# Tuning a nanobody against the sulfurtransferase TusA

The target is the sulfurtransferase TusA from Alphaproteobacteria.

Target sequence: MKADLEIDAIGLLCPLPVLRLRKRIQALEPGQVACLRADDPAAVVDVPHYCNESGNGFIEMQEADGHMAFYVRKA

Starting nanobody (numbered sequentially along the chain): EVQLVESGGGLVQPGGSLRLSCTASGMISNIFAMGWYRQAPGNQRELAATIISSGGTIYADSVKGRFTISRDKNTVYLQMNSLKPEDTAVYYCHLILRPGEYKVNIYWGQGTQVTVSS

Structure prediction before any mutation:
């Protein structure tokens, strides 16, 4: 999956990964894609929840070595 | 309407075991994740374990090696071994569906009490 913005949140705990995503995704134009990389297990629910609350699109989660990569489309 | 029914909680002594189950009913398609959050008195909810559609599993560090999550269709199970007093919490089943390309729906169960006490 290709992303227009890479966001490193590895080592951060709830709520910090989603807060970083929320701040950084504001720089994107509608339709562009952010990749949030996180290893906090809570992100599995927190990122989809953020997408619902913000209106941004949940594309997918990819399992990576030692973390998760969440792909989110800017609305 | 999607509903989640949890069972399997109870009171056990330290070192004991419990098996939680949660069954999703209603219009269930495109499951992204099923799993368990827990909330101890005075604390925020925290993820205990989740299983994703690929079959991959994700555990909180505090339960790794003691808890095992598994899924059979619309039912998720949590085998909890070597239970400790700090595992005492209400355990909430969660379900995340992908009804569309960019959409997710999140559902929660009513919770089941797990108490680990001598």
């Amino acid at each position: 999956m290709k992303a227009d913005l890479e966001i490193d949140a590895i080592g951060l705990l709830c709520p910090l990964p989603v807060l970083r995503l929320r701040k950084r995704i504001q720089a994107l134009e509608p339709g562009q894609v952010a990749c949030l990389r996180a290893d906090d297990p809570a992100a599995v629910v927190d990122v989809p929840h953020y997408c619902n609350e913000s209106g941004n699109g949940f594309i997918e989660m990819q399992e990576a070595d030692g973390h998760m990569a969440f792909y989110v489309r800017k609305a | 309407e999607v509903q989640l029914v949890e069972s399997g909680g109870g009171l056990v002594q330290p070192g004991g075991s419990l098996r939680l189950s949660c069954t999703a009913s209603g219009m269930i398609s495109n499951i992204f994740a099923m799993g368990w959050y827990r909330q101890a008195p005075g604390n925020q909810r925290e993820l205990a374990a989740t299983i994703i559609s690929s079959g991959g599993t994700i555990y909180a560090d505090s339960v790794k090696g003691r808890f095992t999550i598994s899924r059979d269709k619309n039912t998720v199970y949590l085998q909890m071994n070597s239970l400790k007093p700090e595992d005492t919490a209400v355990y909430y089943c969660h379900l995340i569906l992908r009804p569309g390309e960019y959409k997710v729906n999140i559902y929660w169960g009513q919770g089941t009490q797990v108490t680990v006490s001598s």

All structures here are computed, and every effect on binding comes from a calculation on the modelled interface rather than from an experiment.

## Trial 1: H94F

The first mutation, H94F, sits in the nanobody's CDR3, where His94 rests against Val45 in a helix of the target.

Predicted affinity is higher, and this becomes the best design so far. Phe94 touches the same valine. In the binder's framework, Leu47 picks up contacts with the target's Ala42 and Val45, while Tyr37 loses its hydrogen bond to the Ala42 backbone. A valine side chain offers nothing to histidine's polar nitrogens, so a fully nonpolar ring is probably the better partner.

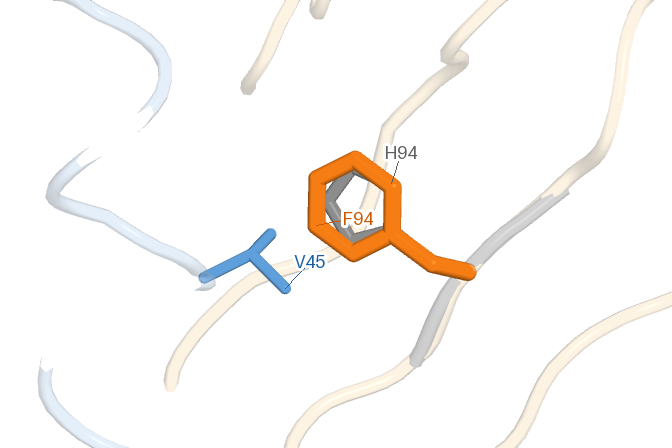
H94F beside the target's Val45, with the old side chain in gray, the new one in orange and the target in blue. In every panel, a dashed line is a polar contact in that particular model; a bond that most other predictions lack is treated as absent in the text.

## Trial 2: I52A and Y102T

I52A shortens a CDR2 residue that lies against the target's Met61 and Glu63. Y102T replaces a CDR3 tyrosine that touches the target's Gly57, Ile59 and Arg73 and shares a backbone hydrogen bond with its Phe58.

The pair sends predicted affinity far lower, and the binder no longer has a reliable placement. Both mutations remove bulk from contacts with the target's strands. That may explain the loss, though either could be mostly responsible.

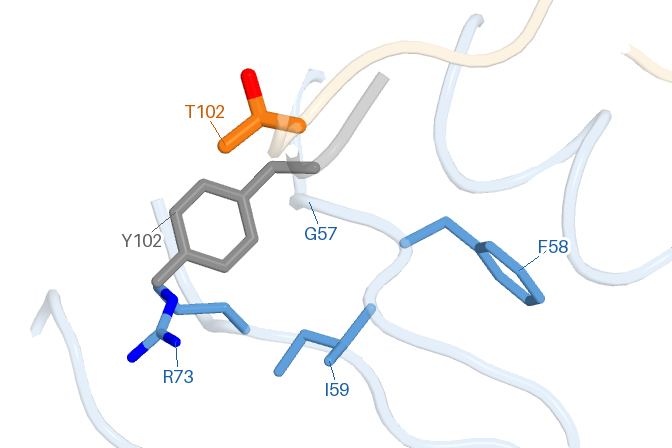
Y102T with the target's Gly57, Phe58, Ile59 and Arg73.

## Trial 3: R98I and V104A

Both mutations fall in CDR3. Arg98 leans on the target's Phe58 and hydrogen-bonds to the backbone of Phe58 and Ile59. Val104 touches the target's Pro48 and Phe58, and its backbone bonds to Asn52.

Predicted affinity comes out lower. Ile98 still meets Phe58 but cannot make arginine's hydrogen bonds. Ala104 keeps Pro48 and the bond to Asn52, yet no longer reaches Phe58. Each position gives something up, and this trial cannot say which loss matters.

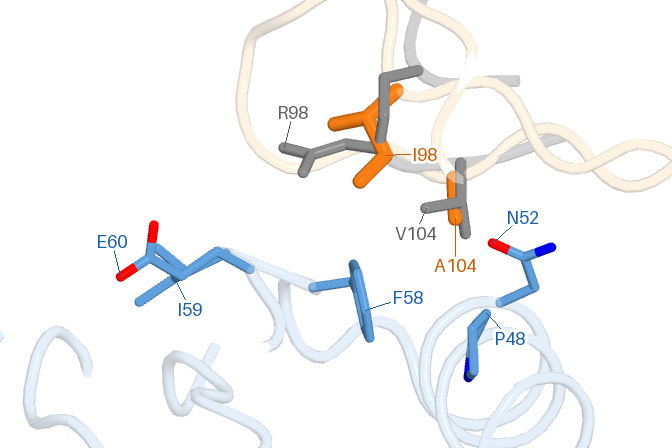
V104A and R98I with the target's Pro48, Asn52, Phe58, Ile59 and Glu60.

## Trial 4: F32Y and Y102R

F32Y adds a hydroxyl to a CDR1 ring that sits on the target's Phe58 and Met61. Y102R puts a flexible, charged side chain where the binder's tyrosine meets the target's Gly57, Ile59 and Arg73.

The result is a much lower predicted affinity, with the nanobody in a different pose. Tyr32 now touches the target's Ala42 and hydrogen-bonds to Asp46, while Arg102 lands on Leu13. In the original pose, the hydroxyl might have been awkward among nonpolar neighbors, or the arginine repelled by the target's Arg73.

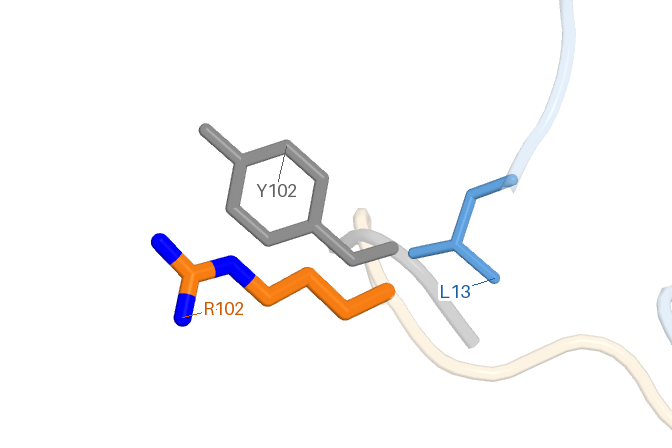
Y102R near the target's Leu13, with the old binder laid onto the new pose.

## Trial 5: F94L and I96V

These mutations trim two CDR3 residues facing the target's helix. Phe94 contacts Val45, and Ile96 contacts both Val45 and Pro48.

Predicted affinity falls steeply, and the model cannot settle on a pose. Leucine and valine are both hydrophobic, so being nonpolar is apparently not enough here. Shrinking the two together may leave a gap over the target's Val45.

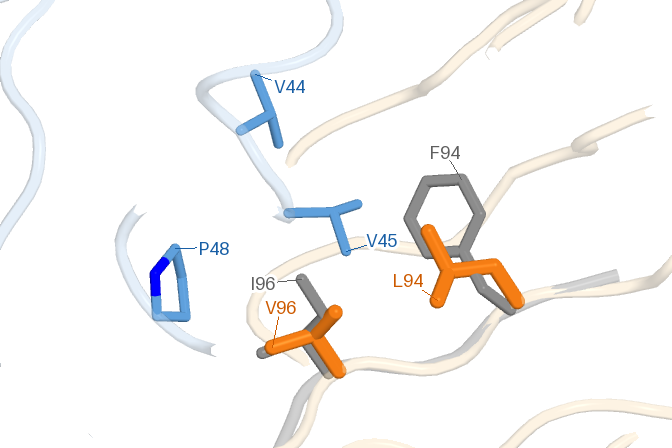
I96V and F94L with the target's Val44, Val45 and Pro48.

## Trial 6: Y59W and V104M

Y59W enlarges a CDR2 residue that only grazes the target's Pro41. V104M lengthens the CDR3 side chain lying against the target's Pro48 and Phe58.

This variant has lower predicted affinity than the best design so far. Both new residues keep the contacts of the old ones. Elsewhere, the binder's Arg98 slips off the target's Phe58, but several contacts appear, including a salt bridge from the binder's Arg45 to the target's Asp46. The contacts do not readily explain the decline.

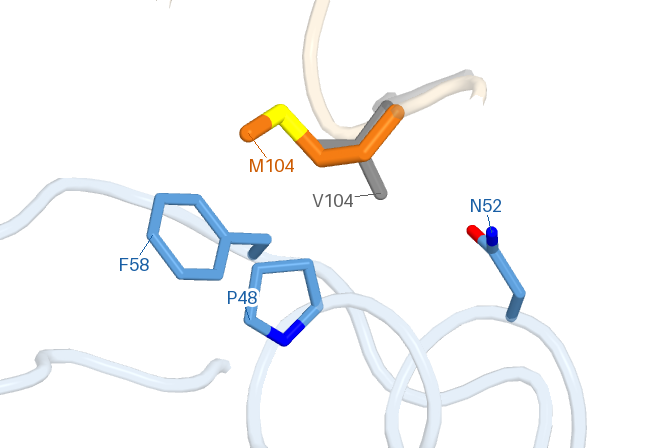
V104M with the target's Pro48, Asn52 and Phe58.

## Trial 7: I106Y

Ile106, late in CDR3, nestles against Pro48 and His49 on the target's helix. I106Y exchanges it for a larger aromatic side chain with a polar tip.

On its own, this mutation makes predicted affinity much lower and leaves the pose uncertain. A plausible reading is that the space beside the helix suits a compact, branched side chain and cannot take a long, rigid ring.

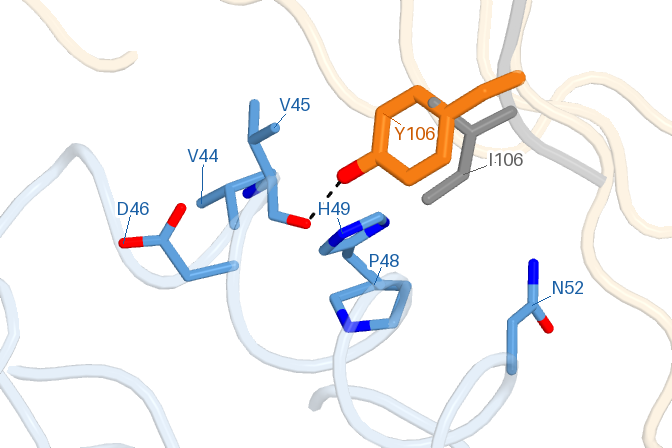
I106Y with the target's Val44, Val45, Asp46, Pro48, His49 and Asn52.

## Trial 8: I52N

I52N places an amide of roughly similar size where the binder's Ile52 touches the target's Met61 and Glu63.

Predicted affinity drops sharply. Asn52 of the binder does hydrogen-bond to Glu63, but it abandons Met61, and the binder's Ser54 loses its own bond to that glutamate. In effect, one hydrogen bond replaces another while a hydrophobic contact disappears. Position 52 seems to need nonpolar bulk, which would also fit the alanine in trial 2.

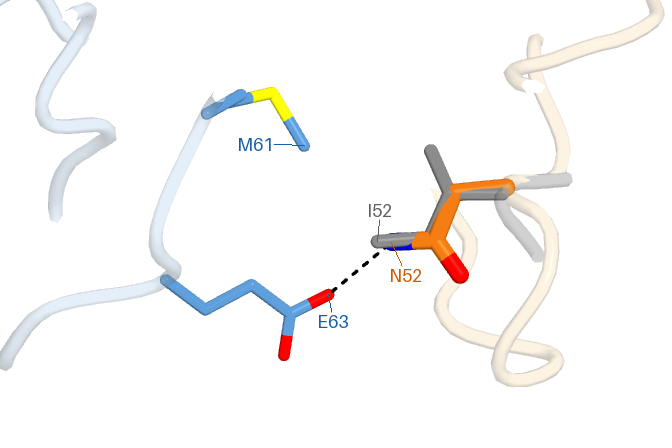
I52N with the target's Met61 and Glu63.

## Trial 9: S54R and K103H

In CDR2, S54R replaces a serine that hydrogen-bonds to the target's Glu63. In CDR3, K103H changes a lysine that just brushes the target's Phe58.

Together they lower predicted affinity. Arg54 finds no lasting partner, His103 stays as marginal as the lysine, and the binder's Ile52 loses touch with Glu63. The lost serine bond is the likelier cause, although it is not tested alone. Putting a positive charge near a glutamate does not guarantee a salt bridge.

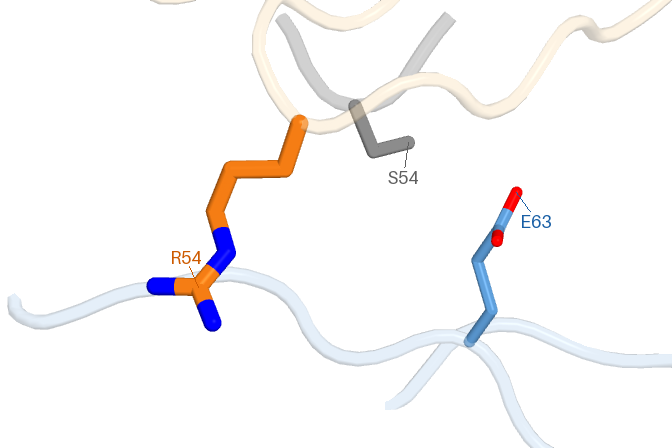
S54R with the target's Glu63.

## Trial 10: R98W and V104R

R98W brings a broad ring to the CDR3 position that bonds to the backbone of the target's Phe58 and Ile59. V104R brings a long, charged side chain to the position touching the target's Pro48 and Phe58.

Here predicted affinity is far lower, and no dependable pose emerges. Both positions border Phe58, so crowding is one possible cause. The cost of burying a charge on a nonpolar surface is another.

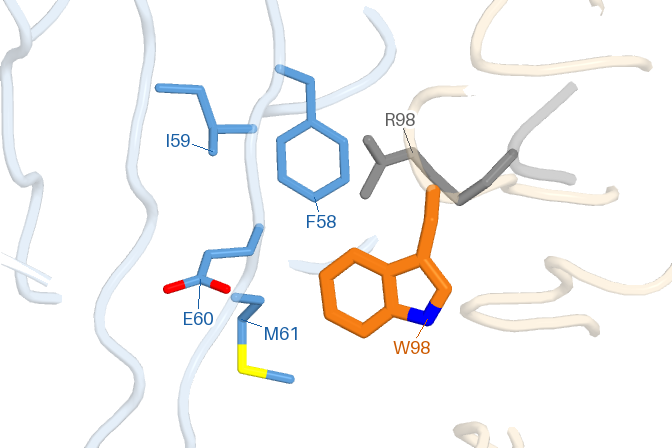
R98W with the target's Phe58, Ile59, Glu60 and Met61.

## Trial 11: G56S and T57K

These mutations alter neighbors in CDR2. Gly56 scarcely reaches the target's Glu63, and Thr57 has no consistent contact with the target.

Predicted affinity rises, and both mutations join H94F in the best design so far. Ser56 hydrogen-bonds to Glu63, while Lys57 remains out of contact. In addition, the binder's Thr50 gains a contact with the target's Val44, and its Leu47 loses the one with Val45. The serine offers the most direct explanation, as a small donor placed beside a carboxylate, but the lysine's charge could also contribute.

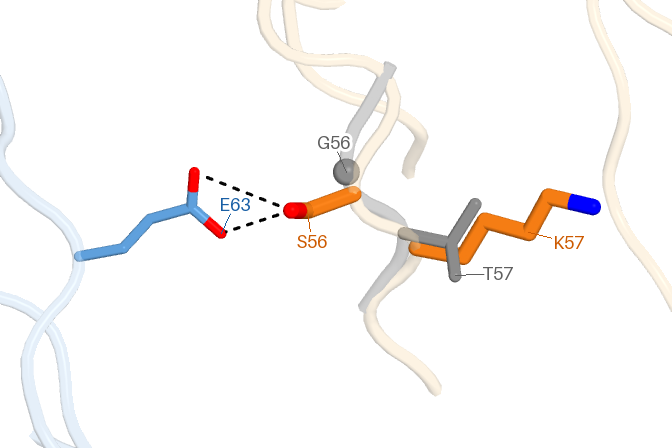
G56S and T57K with the target's Glu63.

## Trial 12: A33L

Ala33 in CDR1 makes only glancing contact with the target's Val44. A33L extends it into a larger hydrophobic side chain.

A large fall in predicted affinity follows. Leu33 does pack against Val44, but the binder's Leu47 parts from the target's Ala42, and its Ile52 from Glu63. The leucine probably acts as a wedge, making its own contact while disturbing the fit around it.

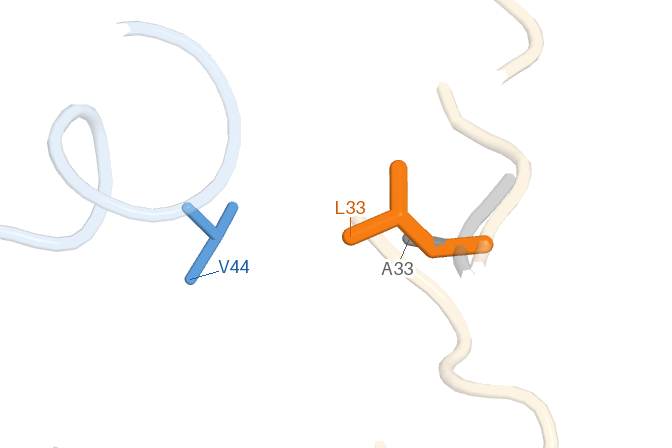
A33L with the target's Val44.

## Trial 13: I58K and R98I

I58K changes a CDR2 residue resting on the target's Pro41. R98I revisits the CDR3 arginine that touches the target's Phe58 and bonds to the Ile59 backbone, this time with the binder's Val104 intact.

The combination gives higher predicted affinity, and both mutations are carried forward. Lys58 keeps Pro41, reaches the target's Met68 and forms a salt bridge with Glu63. Lysine appears well suited, since its hydrocarbon stem can pack while its tip pairs with the acid.

Ile98 touches the target's Pro48 and Phe58. The binder's Phe32 spreads onto Val44 and Pro48, and its Ile52 trades Glu63 for Val44. CDR3 also shifts, with Tyr102 giving up the target's Ile59 and its backbone bond to Phe58, both now held by the binder's Glu101. Neither mutation can take sole credit, but the result suggests that V104A contributed to the loss in trial 3.

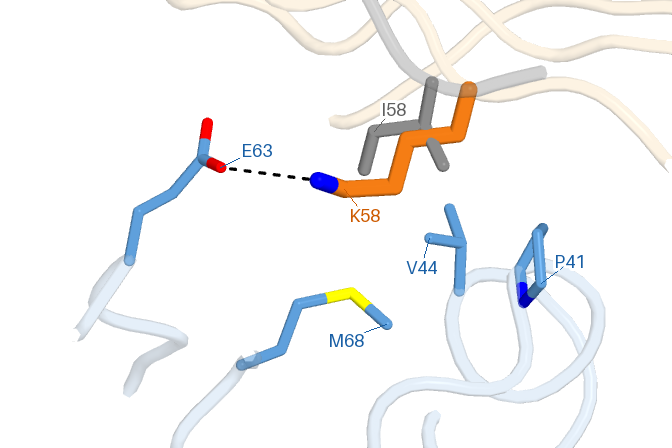
I58K with the target's Pro41, Val44, Glu63 and Met68.

## Trial 14: K58I and F94H

Two positions return to their starting residues. K58I removes the lysine that contacts the target's Pro41, Met68 and Glu63, and F94H replaces the phenyl ring on its Val45.

Predicted affinity ends up lower. Ile58 retains only Pro41, so the salt bridge is gone. His94 still touches Val45, but the binder's Leu47 loses the target's Ala42, while its Ile52 regains Glu63. This agrees with trials 1 and 13, without showing how the cost divides between the two reversals.

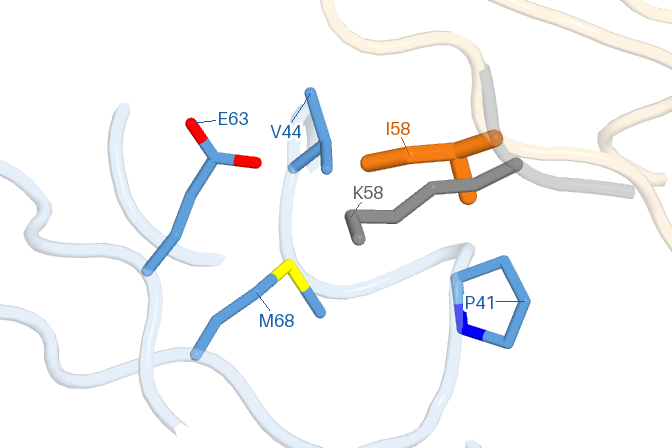
K58I with the target's Pro41, Val44, Glu63 and Met68.

## Trial 15: F32D and I98V

The binder's Phe32 now spans the target's Val44, Pro48, Phe58 and Met61, and F32D swaps it for a small acid. I98V shortens the CDR3 residue touching Pro48 and Phe58.

With these mutations, predicted affinity is very much lower and the binder's position becomes doubtful. Aspartate is the natural suspect, because it removes a broad ring and sets a charge among nonpolar residues, though the valine may add to the damage.

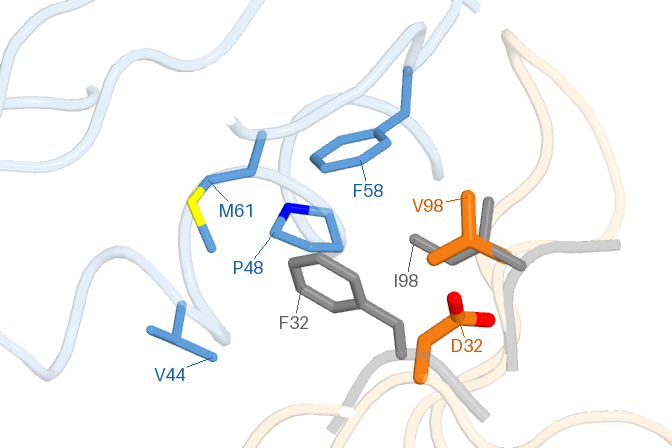
F32D and I98V with the target's Val44, Pro48, Phe58 and Met61, the variant laid onto the earlier design's pose.

## Trial 16: I98V and V104S

I98V again trims the side chain on the target's Pro48 and Phe58. It is paired with V104S, which makes polar a CDR3 residue now packed against the target's Pro48 and Asn52.

Predicted affinity is lower, so neither mutation is kept. Ser104 hydrogen-bonds to Asn52 and the Pro48 backbone, and touches Phe58. However, the binder's Val98 and Phe32 both lose Pro48, and the backbone bond to Phe58 passes from the binder's Glu101 back to Tyr102. The new polar contacts apparently do not make up for the thinner packing. This milder loss with I98V also points toward F32D as the main problem in trial 15.

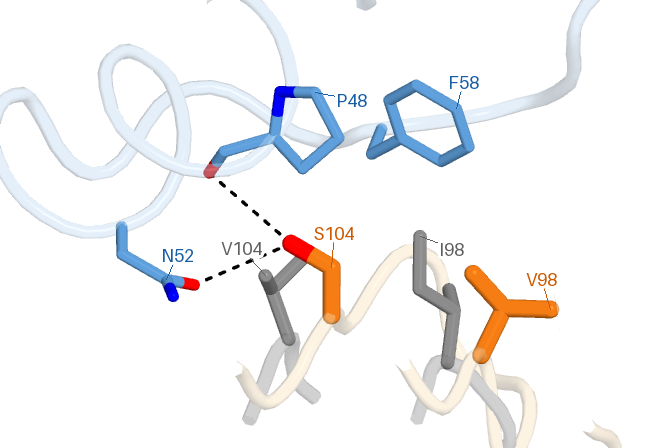
V104S and I98V with the target's Pro48, Asn52 and Phe58.

## The final design

The best design overall comes from trial 13 and carries G56S, T57K, I58K, H94F and R98I. Its predicted affinity is far higher than that of the starting nanobody, and its interface is modelled with confidence.

Final sequence: EVQLVESGGGLVQPGGSLRLSCTASGMISNIFAMGWYRQAPGNQRELAATIISSGSKKYADSVKGRFTISRDKNTVYLQMNSLKPEDTAVYYCFLILIPGEYKVNIYWGQGTQVTVSS

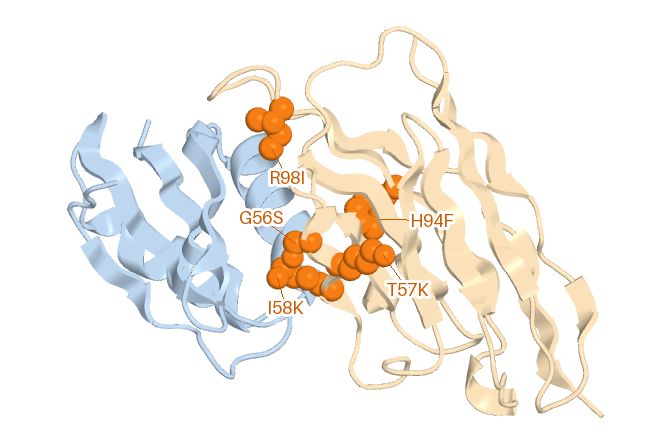
The final complex, with the target in pale blue, the binder in pale orange and the side chains that differ from the start as orange spheres.

## What TusA wants from a binder

The predictions favor closely fitted hydrophobic side chains over the target's Val44, Val45, Pro48, Phe58 and Met61. On the binder, that means phenylalanine at 32 and 94, isoleucine at 52, 96, 98 and 106, and valine at 104. The evidence is cleanest for 52, 94 and 106, which were each mutated alone.

Polar groups are favored at the edges of this patch. The target's Glu63 takes a hydrogen bond from the binder's Ser56 and a salt bridge from its Lys58. At the strand edge, the binder's Glu101 pairs with the backbone of the target's Phe58 and forms a salt bridge with Arg73, though that position was never varied.

The predictions argue against extra bulk at binder positions 33 and 106, against shrinking 94 and 96 together, and against polar or charged replacements at 32, 52 and 104. For this target, a new hydrogen bond looks most useful when it leaves the hydrophobic packing intact.